How does a small protein grip a surface that is both oily and highly charged? That is the problem at this site on alpha-ketoglutarate-dependent taurine dioxygenase from Alphaproteobacteria, where nonpolar side chains lie among arginines and acidic residues. Covering a nonpolar patch is generally favorable, but covering a charge is costly unless it finds a partner.

Target sequence: MTLHAINTAVNRDTTTGIEIRRLAPALGAELSGIDLGAGVDDATFAVIHAALMEHQVIFFRDQDLPVERQLELARRFGNPTYSKKLPKYEGHDYVSLIESDGTQANVGGRWHTDNTDFVAPPMGSVLYAEETPSVGGDTLFSSMYAAYEALSPGLRAHIDGLVAQHDNNLIRLRFIDRADLPATGLDVPPPVLHPVVRVHPVTGRRALFVNSSYTRRIPSVSDVESRHLLALLMEQVMMPEFQVRFQWRPGSVAIWDNRCTQHFASNDYREKRRMRRVQIDGDEPRGISG

Starting 80-residue minibinder: MVDLSKVNFPGLVDELQGKNYMVILPPEVDKALDEWAEKERIYIAARKSGKYSKEELEELKKKVRDALAEFVRKVFEKKQ

Structure prediction before any mutation:
């Protein structure tokens, strides 16, 4: 019976032989039985895409994934995003190098959704681990579907129609270029408005769409209401029941849906951690009253 | 008088945001941050236009610097 996936932590796609293992109740699955480095045909990509929609973040182990195959896979989801703030991986304009030994402040070391200062935030990313510390450097992911669904009906009704302002001001402070004070070298776009509750463009589910890195205020309510409401909403991400923790090993791959998750990159290591990322363009977030 | 060359901006941001979950700035700090961002946007637009003299661009850049210094000053205020 095809409903066996509902009753078990492990499901096998009969067409491709790909095995899908749930990692946590709210989100997260590991896919096995696939060699991403060999290229991804249409049947395999359909399984990958469906797993991402179902599980919000998906993982692969023991991959020998050439950068060109990583780009190819990312392009199946959409157009790769150009990043001005991260170094390029080996001259590839759309592949970012993320490398640290844990000694510097970590911009990903707080709960966030990527780049919600954009009018159209990324839909997601493909991240490949080349080198990992022996312990530490884990990434946590939290379901913003679960975060929304856990709110009381009255609070959900209140926030369903609200918009919040997002900007990159706090991020830009971290990158101030002392050689050319006060210029940062980063773009200063106007602030953008996004729904507090985003309707996912594929699944139709409602997700909280606020985060501490980019979300500043809810302009339609008082300053006091905005501060306390945002504090309450942002605290939802911390519920252990909404989370999955991923321990990186060399050859691990993560693909996450930025439209319905937040993530946290732990800065608890002092060994080399070397990752390469392809970020994928997204759409303009739409709220319930769209 | 704030000396911007001595400010540890990554550390300042960490302090303002708290550990991992603070997004809420005190109102006067938040307003000062917005002022800095607006001045920087004006300066960058003017520079990209190619329609401003070197002297005019330096004046706009000074306004950005002054707004950033005011923001830092607001952050370091210890009393009400």
């Amino acid at each position: 019976m095809t409903l066996h996936a509902i009753n078990t932590a492990v499901n096998r796609d009969t067409t491709t032989g790909i095995e899908i293992r749930r990692l946590a109740p709210a989100l997260g699955a590991e896919l096995s039985g696939i060699d991403l480095g060999a290229g991804v045909d249409d049947a395999t990509f359909a399984v990958i895409h469906a797993a991402l929609m179902e599980h919000q973040v998906i993982f692969f182990r023991d991959q020998d994934l050439p950068v060109e195959r990583q780009l190819e896979l990312a392009r199946r989801f959409g157009n790769p995003t150009y990043s001005k703030k991260l170094p390029k991986y080996e001259g590839h304009d759309y592949v970012s190098l993320i490398e640290s030994d844990g000694t510097q402040a970590n911009v990903g070391g707080r709960w966030h959704t990527d780049n919600t200062d954009f009018v159209a935030p990324p839909m997601g990313s493909v991240l490949y681990a080349e080198e990992t510390p022996s312990v530490g450097g884990d990434t946590l992911f939290s379901s913003m579907y679960a975060a929304y669904e856990a709110l009381s009906p009255g609070l959900r009704a209140h926030i369903d129609g609200l918009v919040a302002q997002h900007d990159n001001n706090l991020i830009r402070l971290r990158f101030i270029d002392r050689a050319d004070l006060p210029a940062t070298g980063l773009d200063v776009p106007p602030p953008v408005l996004h729904p507090v509750v985003r309707v996912h463009p594929v699944t139709g589910r409602r997700a909280l769409f606020v985060n501490s890195s980019y979300t500043r205020r809810i302009p339609s309510v008082s300053d006091v209401e905005s501060r306390h409401l945002l504090a309450l909403l942002m605290e939802q991400v911390m519920m252990p029941e909404f989370q999955v923790r991923f321990q990186w090993r060399p050859g691990s791959v993560a693909i996450w849906d930025n439209r319905c998750t937040q993530h946290f990159a732990s800065n608890d290591y002092r060994e080399k951690r070397r990752m390469r990322r392809v970020q994928i363009d997204g759409d303009e977030p739409r709220g319930i009253s769209g | 008088m704030v000396d911007l060359s001595k400010v540890n901006f990554p550390g300042l941001v960490d302090e303002l945001q708290g550990k991992n979950y603070m997004v809420i700035l005190p109102p006067e700090v938040d307003k000062a941050l917005d002022e800095w961002a607006e001045k920087e946007r004006i300066y960058i637009a003017a520079r990209k236009s190619g329609k401003y003299s070197k002297e005019e661009l330096e004046e706009l850049k000074k306004k950005v610097r002054d707004a950033l210094a005011e923001f830092v000053r607001k952050v370091f205020e210890k009393k009400q």

All structures and binding outcomes here come from computation, and nothing is measured. Each design is built on the current lead, the best sequence so far.

## Design 1: D14Y

Is D14Y likely to strengthen binding?

Result: No, it is predicted to weaken it greatly. Asp14, in the binder's first helix, forms a salt bridge with target Arg174. With tyrosine there, no reliable complex emerges, plausibly because a bulky neutral ring cannot replace the charge pair.

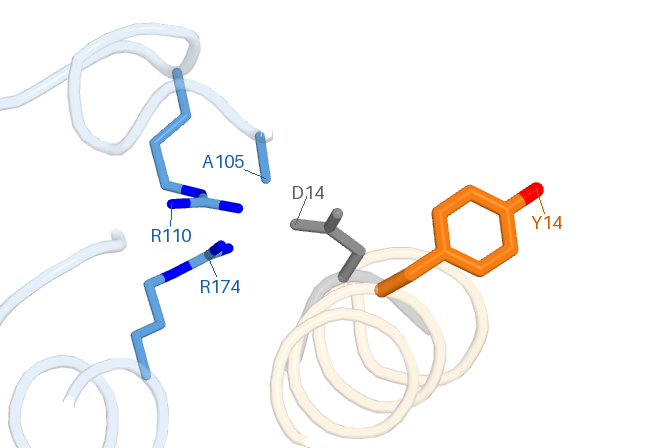
D14Y overlaid on the earlier pose near target Arg110 and Arg174, with the old side chain gray, the new one orange and target residues blue. Dashes in these pictures mark polar contacts in a single prediction; some don't hold up in repeat predictions, and the text doesn't count them.

## Design 2: Q17A/N20G

Following Q17A/N20G, how does the binder compare with the current lead?

Result: It is predicted to bind comparably, and the lead stands. Gln17 in the binder's first helix hydrogen-bonds to target Arg110 and Arg174, whereas alanine only grazes Arg110. Binder loop position 20 has no lasting contact before or after. The hydrogen bonds seem dispensable, though new contacts with target Arg216 may compensate.

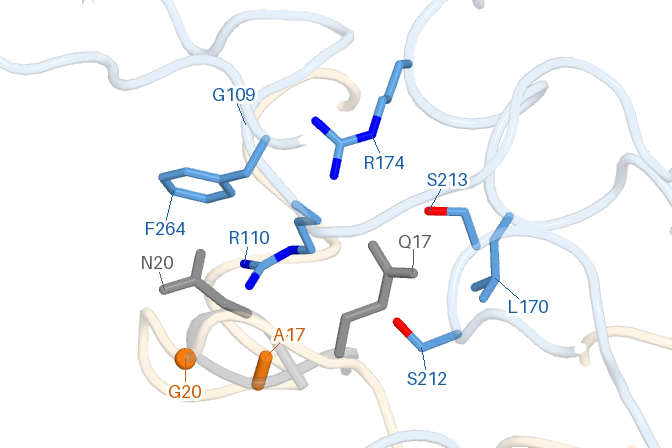
Q17A/N20G near target Arg110, Arg174 and Phe264.

## Design 3: P26D/A69L

Does P26D/A69L weaken or strengthen association with the target?

Result: It strengthens the predicted association and becomes the current lead. Neither binder position, 26 in a loop or 69 in the fourth helix, steadily touches the target before or after, although binder Leu33 gains contact with target Arg216. Direct contacts do not explain the gain, and neither substitution can be credited alone.

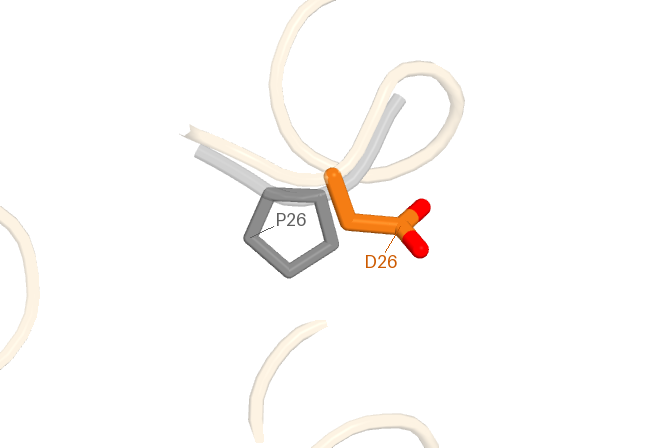
P26D, with no target residue near enough to draw.

## Design 4: N20I

True or false: the N20I variant binds less tightly than the current lead.

Result: True, its predicted binding is far weaker. The binder's loop residue Asn20 only brushes target Met238, yet the isoleucine variant cannot be placed with confidence. So slight a contact explains little; the loop may need a backbone shape that isoleucine resists.

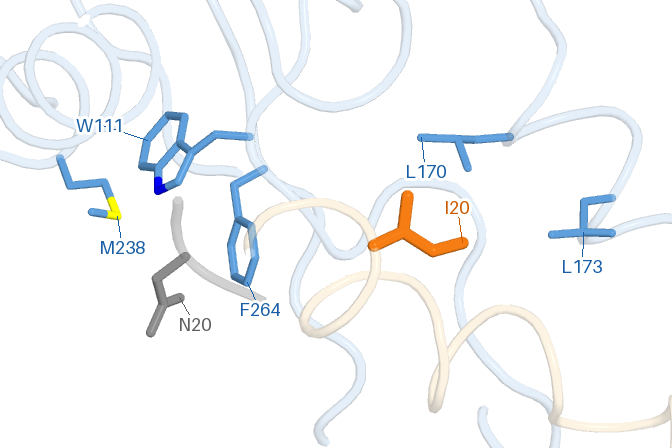
N20I overlaid on the earlier pose near target Trp111, Met238 and Phe264.

## Design 5: R41I

Is R41I likely to strengthen binding?

Result: No, it is expected to weaken it. Arg41, in the binder's third helix, rests against target Val188 and hydrogen-bonds to the backbone of Val188 and Pro189. Isoleucine keeps only the packing, while binder Leu68 shifts from target Ile176 to Pro182. The lost bonds need not be the cause, since isoleucine branches close to the backbone and may fit this helix poorly.

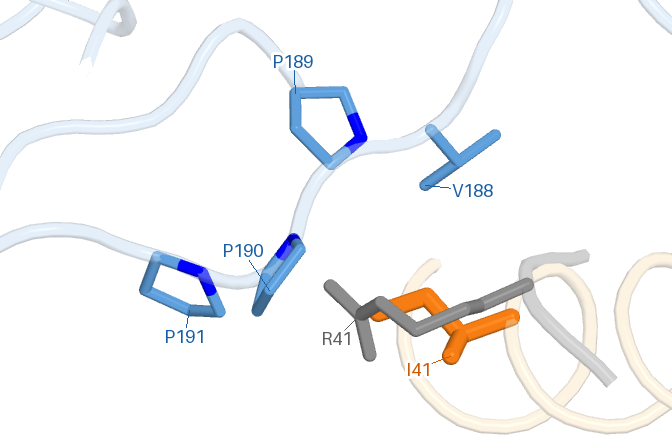
R41I beside target Val188 and Pro189.

## Design 6: Q17Y

Following Q17Y, how does binding compare with that of the current lead?

Result: It is computed to be similar, so the substitution is dropped. Binder Tyr17 preserves glutamine's hydrogen bond and packing with target Arg110 and also engages Ser212, while binder Arg41 loses its bond to target Pro189. Position 17 appears tolerant, and extra contacts there bring no evident benefit.

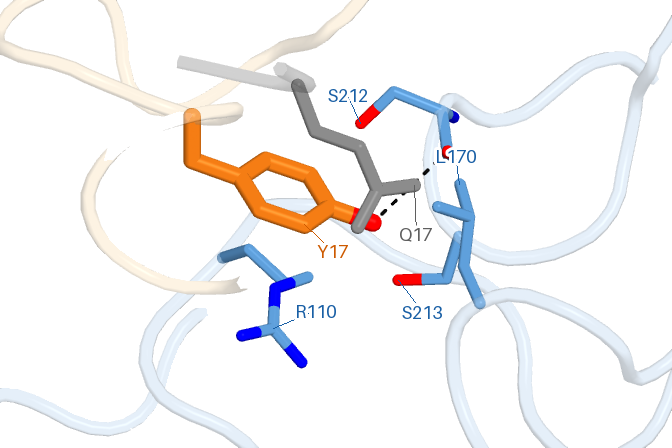
Q17Y beside target Arg110 and Ser212.

## Design 7: L33D/K61L

Does L33D/K61L weaken or strengthen the association?

Result: It weakens it sharply in the prediction, leaving no credible bound arrangement. Leu33 in the binder's third helix lies against target Asn169, Leu170 and Arg216, and Lys61 in the fourth pairs with target Asp180 and touches Pro182. Burying a carboxylate and removing a salt bridge could each be costly, but their effects cannot be separated.

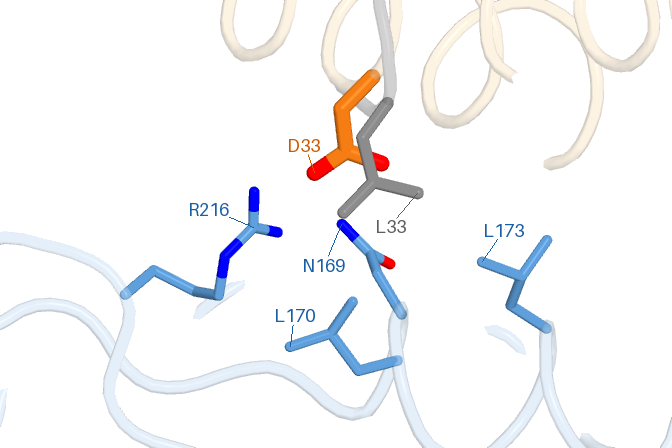
L33D overlaid on the earlier pose near target Asn169, Leu170 and Arg216.

## Design 8: P10S

True or false: the P10S variant binds less tightly than the current lead.

Result: False; predicted binding is roughly equal, and the lead is unchanged. Pro10 in the binder's first helix leans on target Arg174, while serine merely skims Arg174 and Ala105. That packing probably contributes little.

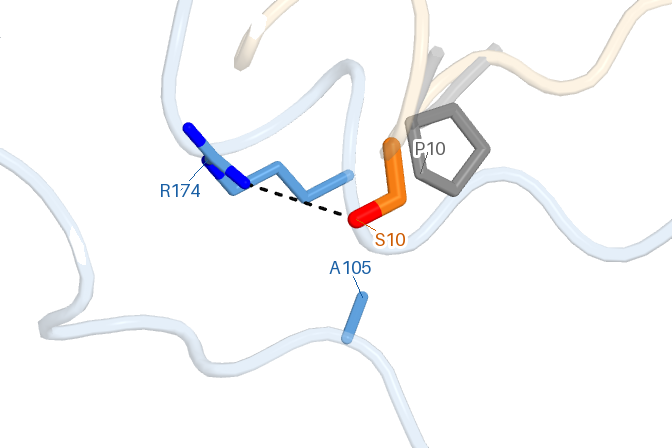
P10S near target Ala105 and Arg174.

## Design 9: P27D/L33W

Is P27D/L33W likely to strengthen binding?

Result: No, modelled binding is much weaker. In the binder's third helix, Asp27 gives up proline's contact with target Arg227 and sits near the similarly charged Asp223. Binder Trp33 touches the same target residues as leucine, but contacts with target Arg172 and Val188 are lost farther along the helix. Repulsion, excess bulk or both may be responsible.

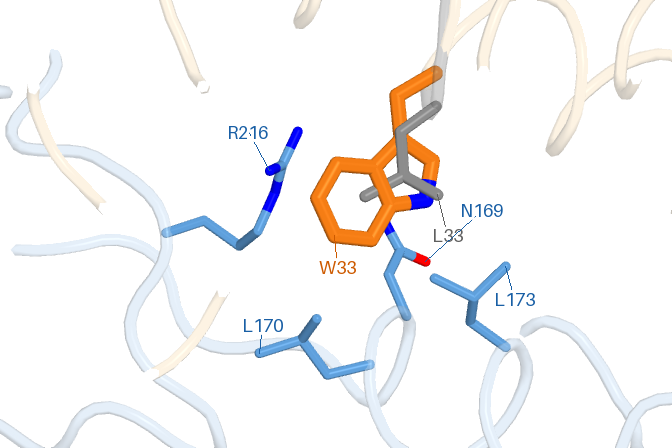
L33W among target Asn169, Leu170, Leu173 and Arg216.

## Design 10: W36Q

Following W36Q, how does the binder compare with the current lead?

Result: It is predicted to bind better and takes over as lead. Trp36 in the binder's third helix covers target Arg172, Leu173 and Ile176. Glutamine instead hydrogen-bonds to Arg172, while binder Asp34 and Ala37 gain contact with target Asn169, and binder Val13 with target Leu170. A smaller polar side chain may suit the arginine and let the helix settle closer.

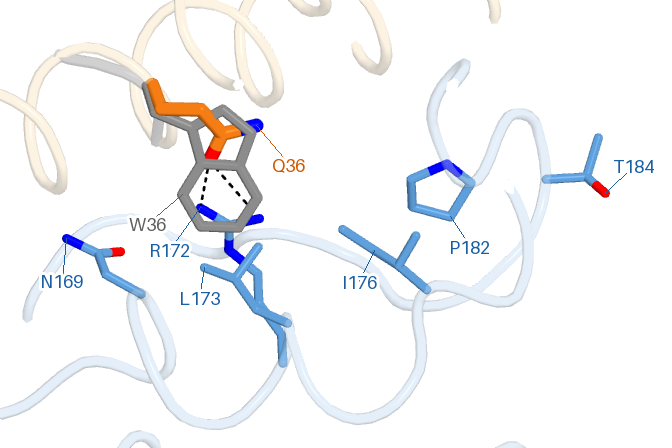
W36Q near target Asn169, Arg172, Leu173 and Ile176.

## Design 11: D34P/R41I

Does D34P/R41I weaken or strengthen the association?

Result: It greatly weakens the computed association, and no dependable pose remains. Proline removes binder Asp34's salt bridges to target Arg216 and Arg217 and its hydrogen bond to Asn169, and may kink the third helix. R41I is unfavorable alone in design 5, so both substitutions may contribute.

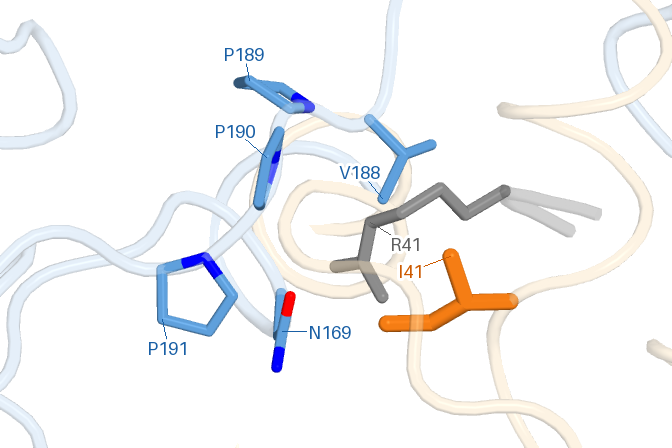
R41I overlaid on the earlier pose near target Asn169, Val188 and Pro189.

## Design 12: A37M

True or false: the A37M variant binds less tightly than the current lead.

Result: False; modelled binding is about level, and alanine stays. In the binder's third helix, methionine extends alanine's contact with target Asn169 to Arg172 and Val188. Neighboring binder residues lose polar bonds to target Arg216, Asn169 and Val188, which may cancel the added packing.

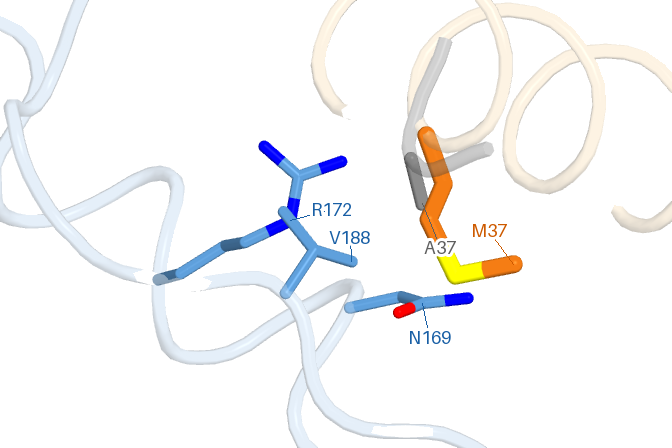
A37M beside target Asn169, Arg172 and Val188.

## Design 13: P10Q

Is P10Q likely to strengthen binding?

Result: No, it is predicted to be neutral and is not kept. Binder Gln10 lies against target Arg174 as proline does, again suggesting a permissive position.

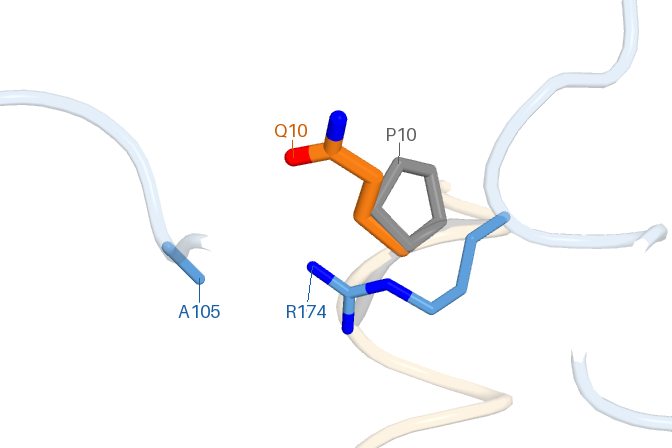
P10Q near target Ala105 and Arg174.

## Design 14: K48V

Following K48V, how does the binder compare with the current lead?

Result: It is expected to bind far worse. Lys48 in the binder's third helix forms a salt bridge with target Asp187, and the valine variant finds no convincing placement. Short, uncharged valine probably forfeits an anchor to this target loop and may also destabilize the helix.

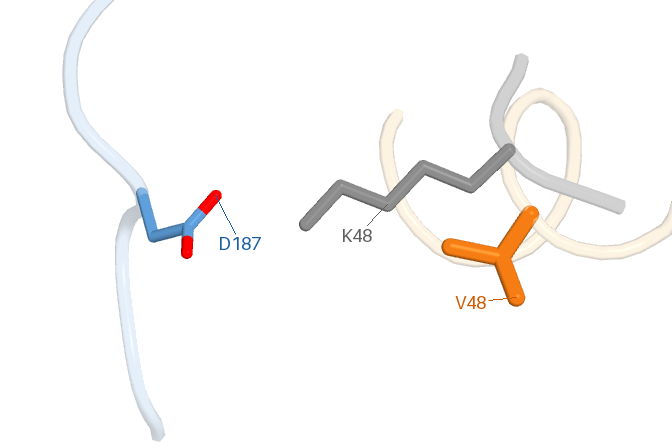
K48V overlaid on the earlier pose beside target Asp187.

## Design 15: R41L

Does R41L weaken or strengthen the association?

Result: It strengthens the modelled association and becomes the current lead. Binder Leu41 still touches target Val188 but lacks arginine's bonds to the target backbone. Elsewhere, binder Tyr21 and Met22 gain hydrogen bonds to target Ala231 and Arg227, respectively. Isoleucine loses the same bonds yet fares worse on an earlier lead, so leucine's shape and greater ease in a helix may make the difference.

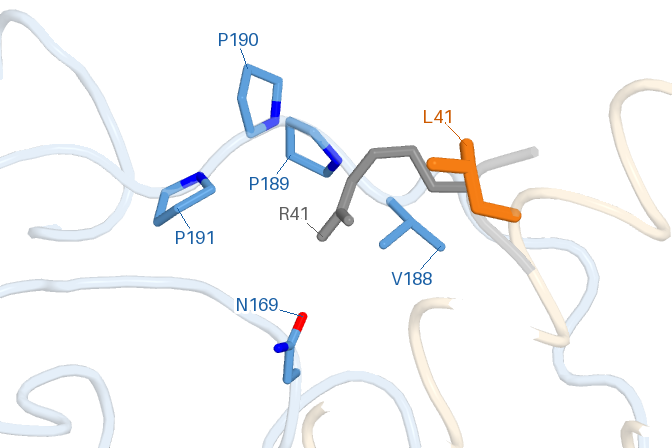
R41L beside target Val188 and Pro189.

## Design 16: K6E/L25E

True or false: the K6E/L25E variant binds less tightly than the current lead.

Result: True, predicted binding falls steeply, with no trustworthy complex. The binder's loop residue Lys6 hardly reaches target Arg178, whereas Leu25 in its second helix nestles among target Arg227, Leu230, Ala231 and Met234. A charge in that largely nonpolar patch is a plausible cause, though K6E may share the blame.

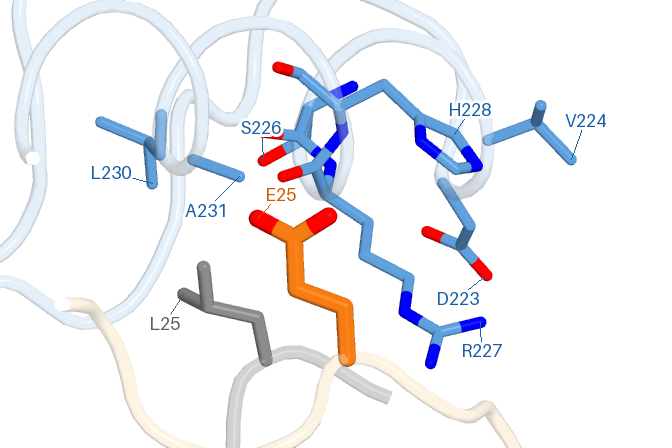
L25E overlaid on the earlier pose near target Arg227, Leu230 and Ala231.

## Which design comes out best?

Design 15, carrying P26D/W36Q/R41L/A69L, is predicted to bind far better than the start, with a confidently modelled interface. In this complex, binder Asp26 forms a salt bridge with target Arg227.

Final sequence: MVDLSKVNFPGLVDELQGKNYMVILDPEVDKALDEQAEKELIYIAARKSGKYSKEELEELKKKVRDALLEFVRKVFEKKQ

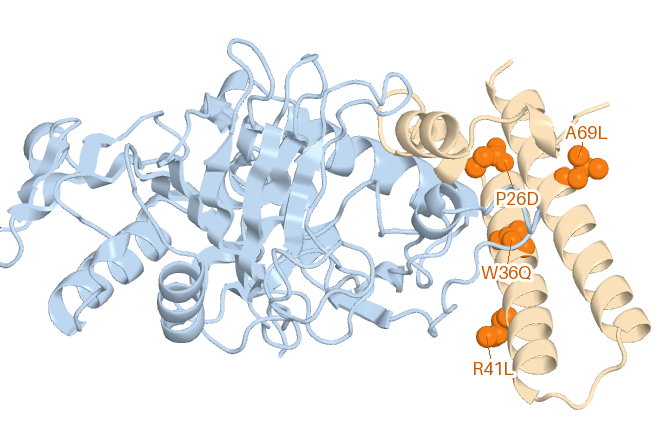
The final complex, with the target pale blue, the binder pale orange and the P26D/W36Q/R41L/A69L side chains as orange spheres.

## What does this target want from a binder?

The predictions favor nonpolar packing bordered by matched charges. Binder Val13, Leu33, Leu68 and Phe71 cover the patch around target Leu170 and Leu173, while binder Leu25 meets target Leu230 and Met234. Acidic binder residues 14, 30, 34 and 40 face target arginines, and binder Lys48 and Lys61 pair with target Asp187 and Asp180. Among these charges, single substitutions support Asp14 and Lys48 most directly.

On the binder, the predictions also favor glutamine over tryptophan at 36 and leucine over arginine at 41, with latitude at 10, 17 and 37. They disfavor isoleucine at 20 or 41. Less certainly, because the evidence comes from paired substitutions, they argue against acids at 25, 27 or 33, tryptophan at 33 and proline at 34.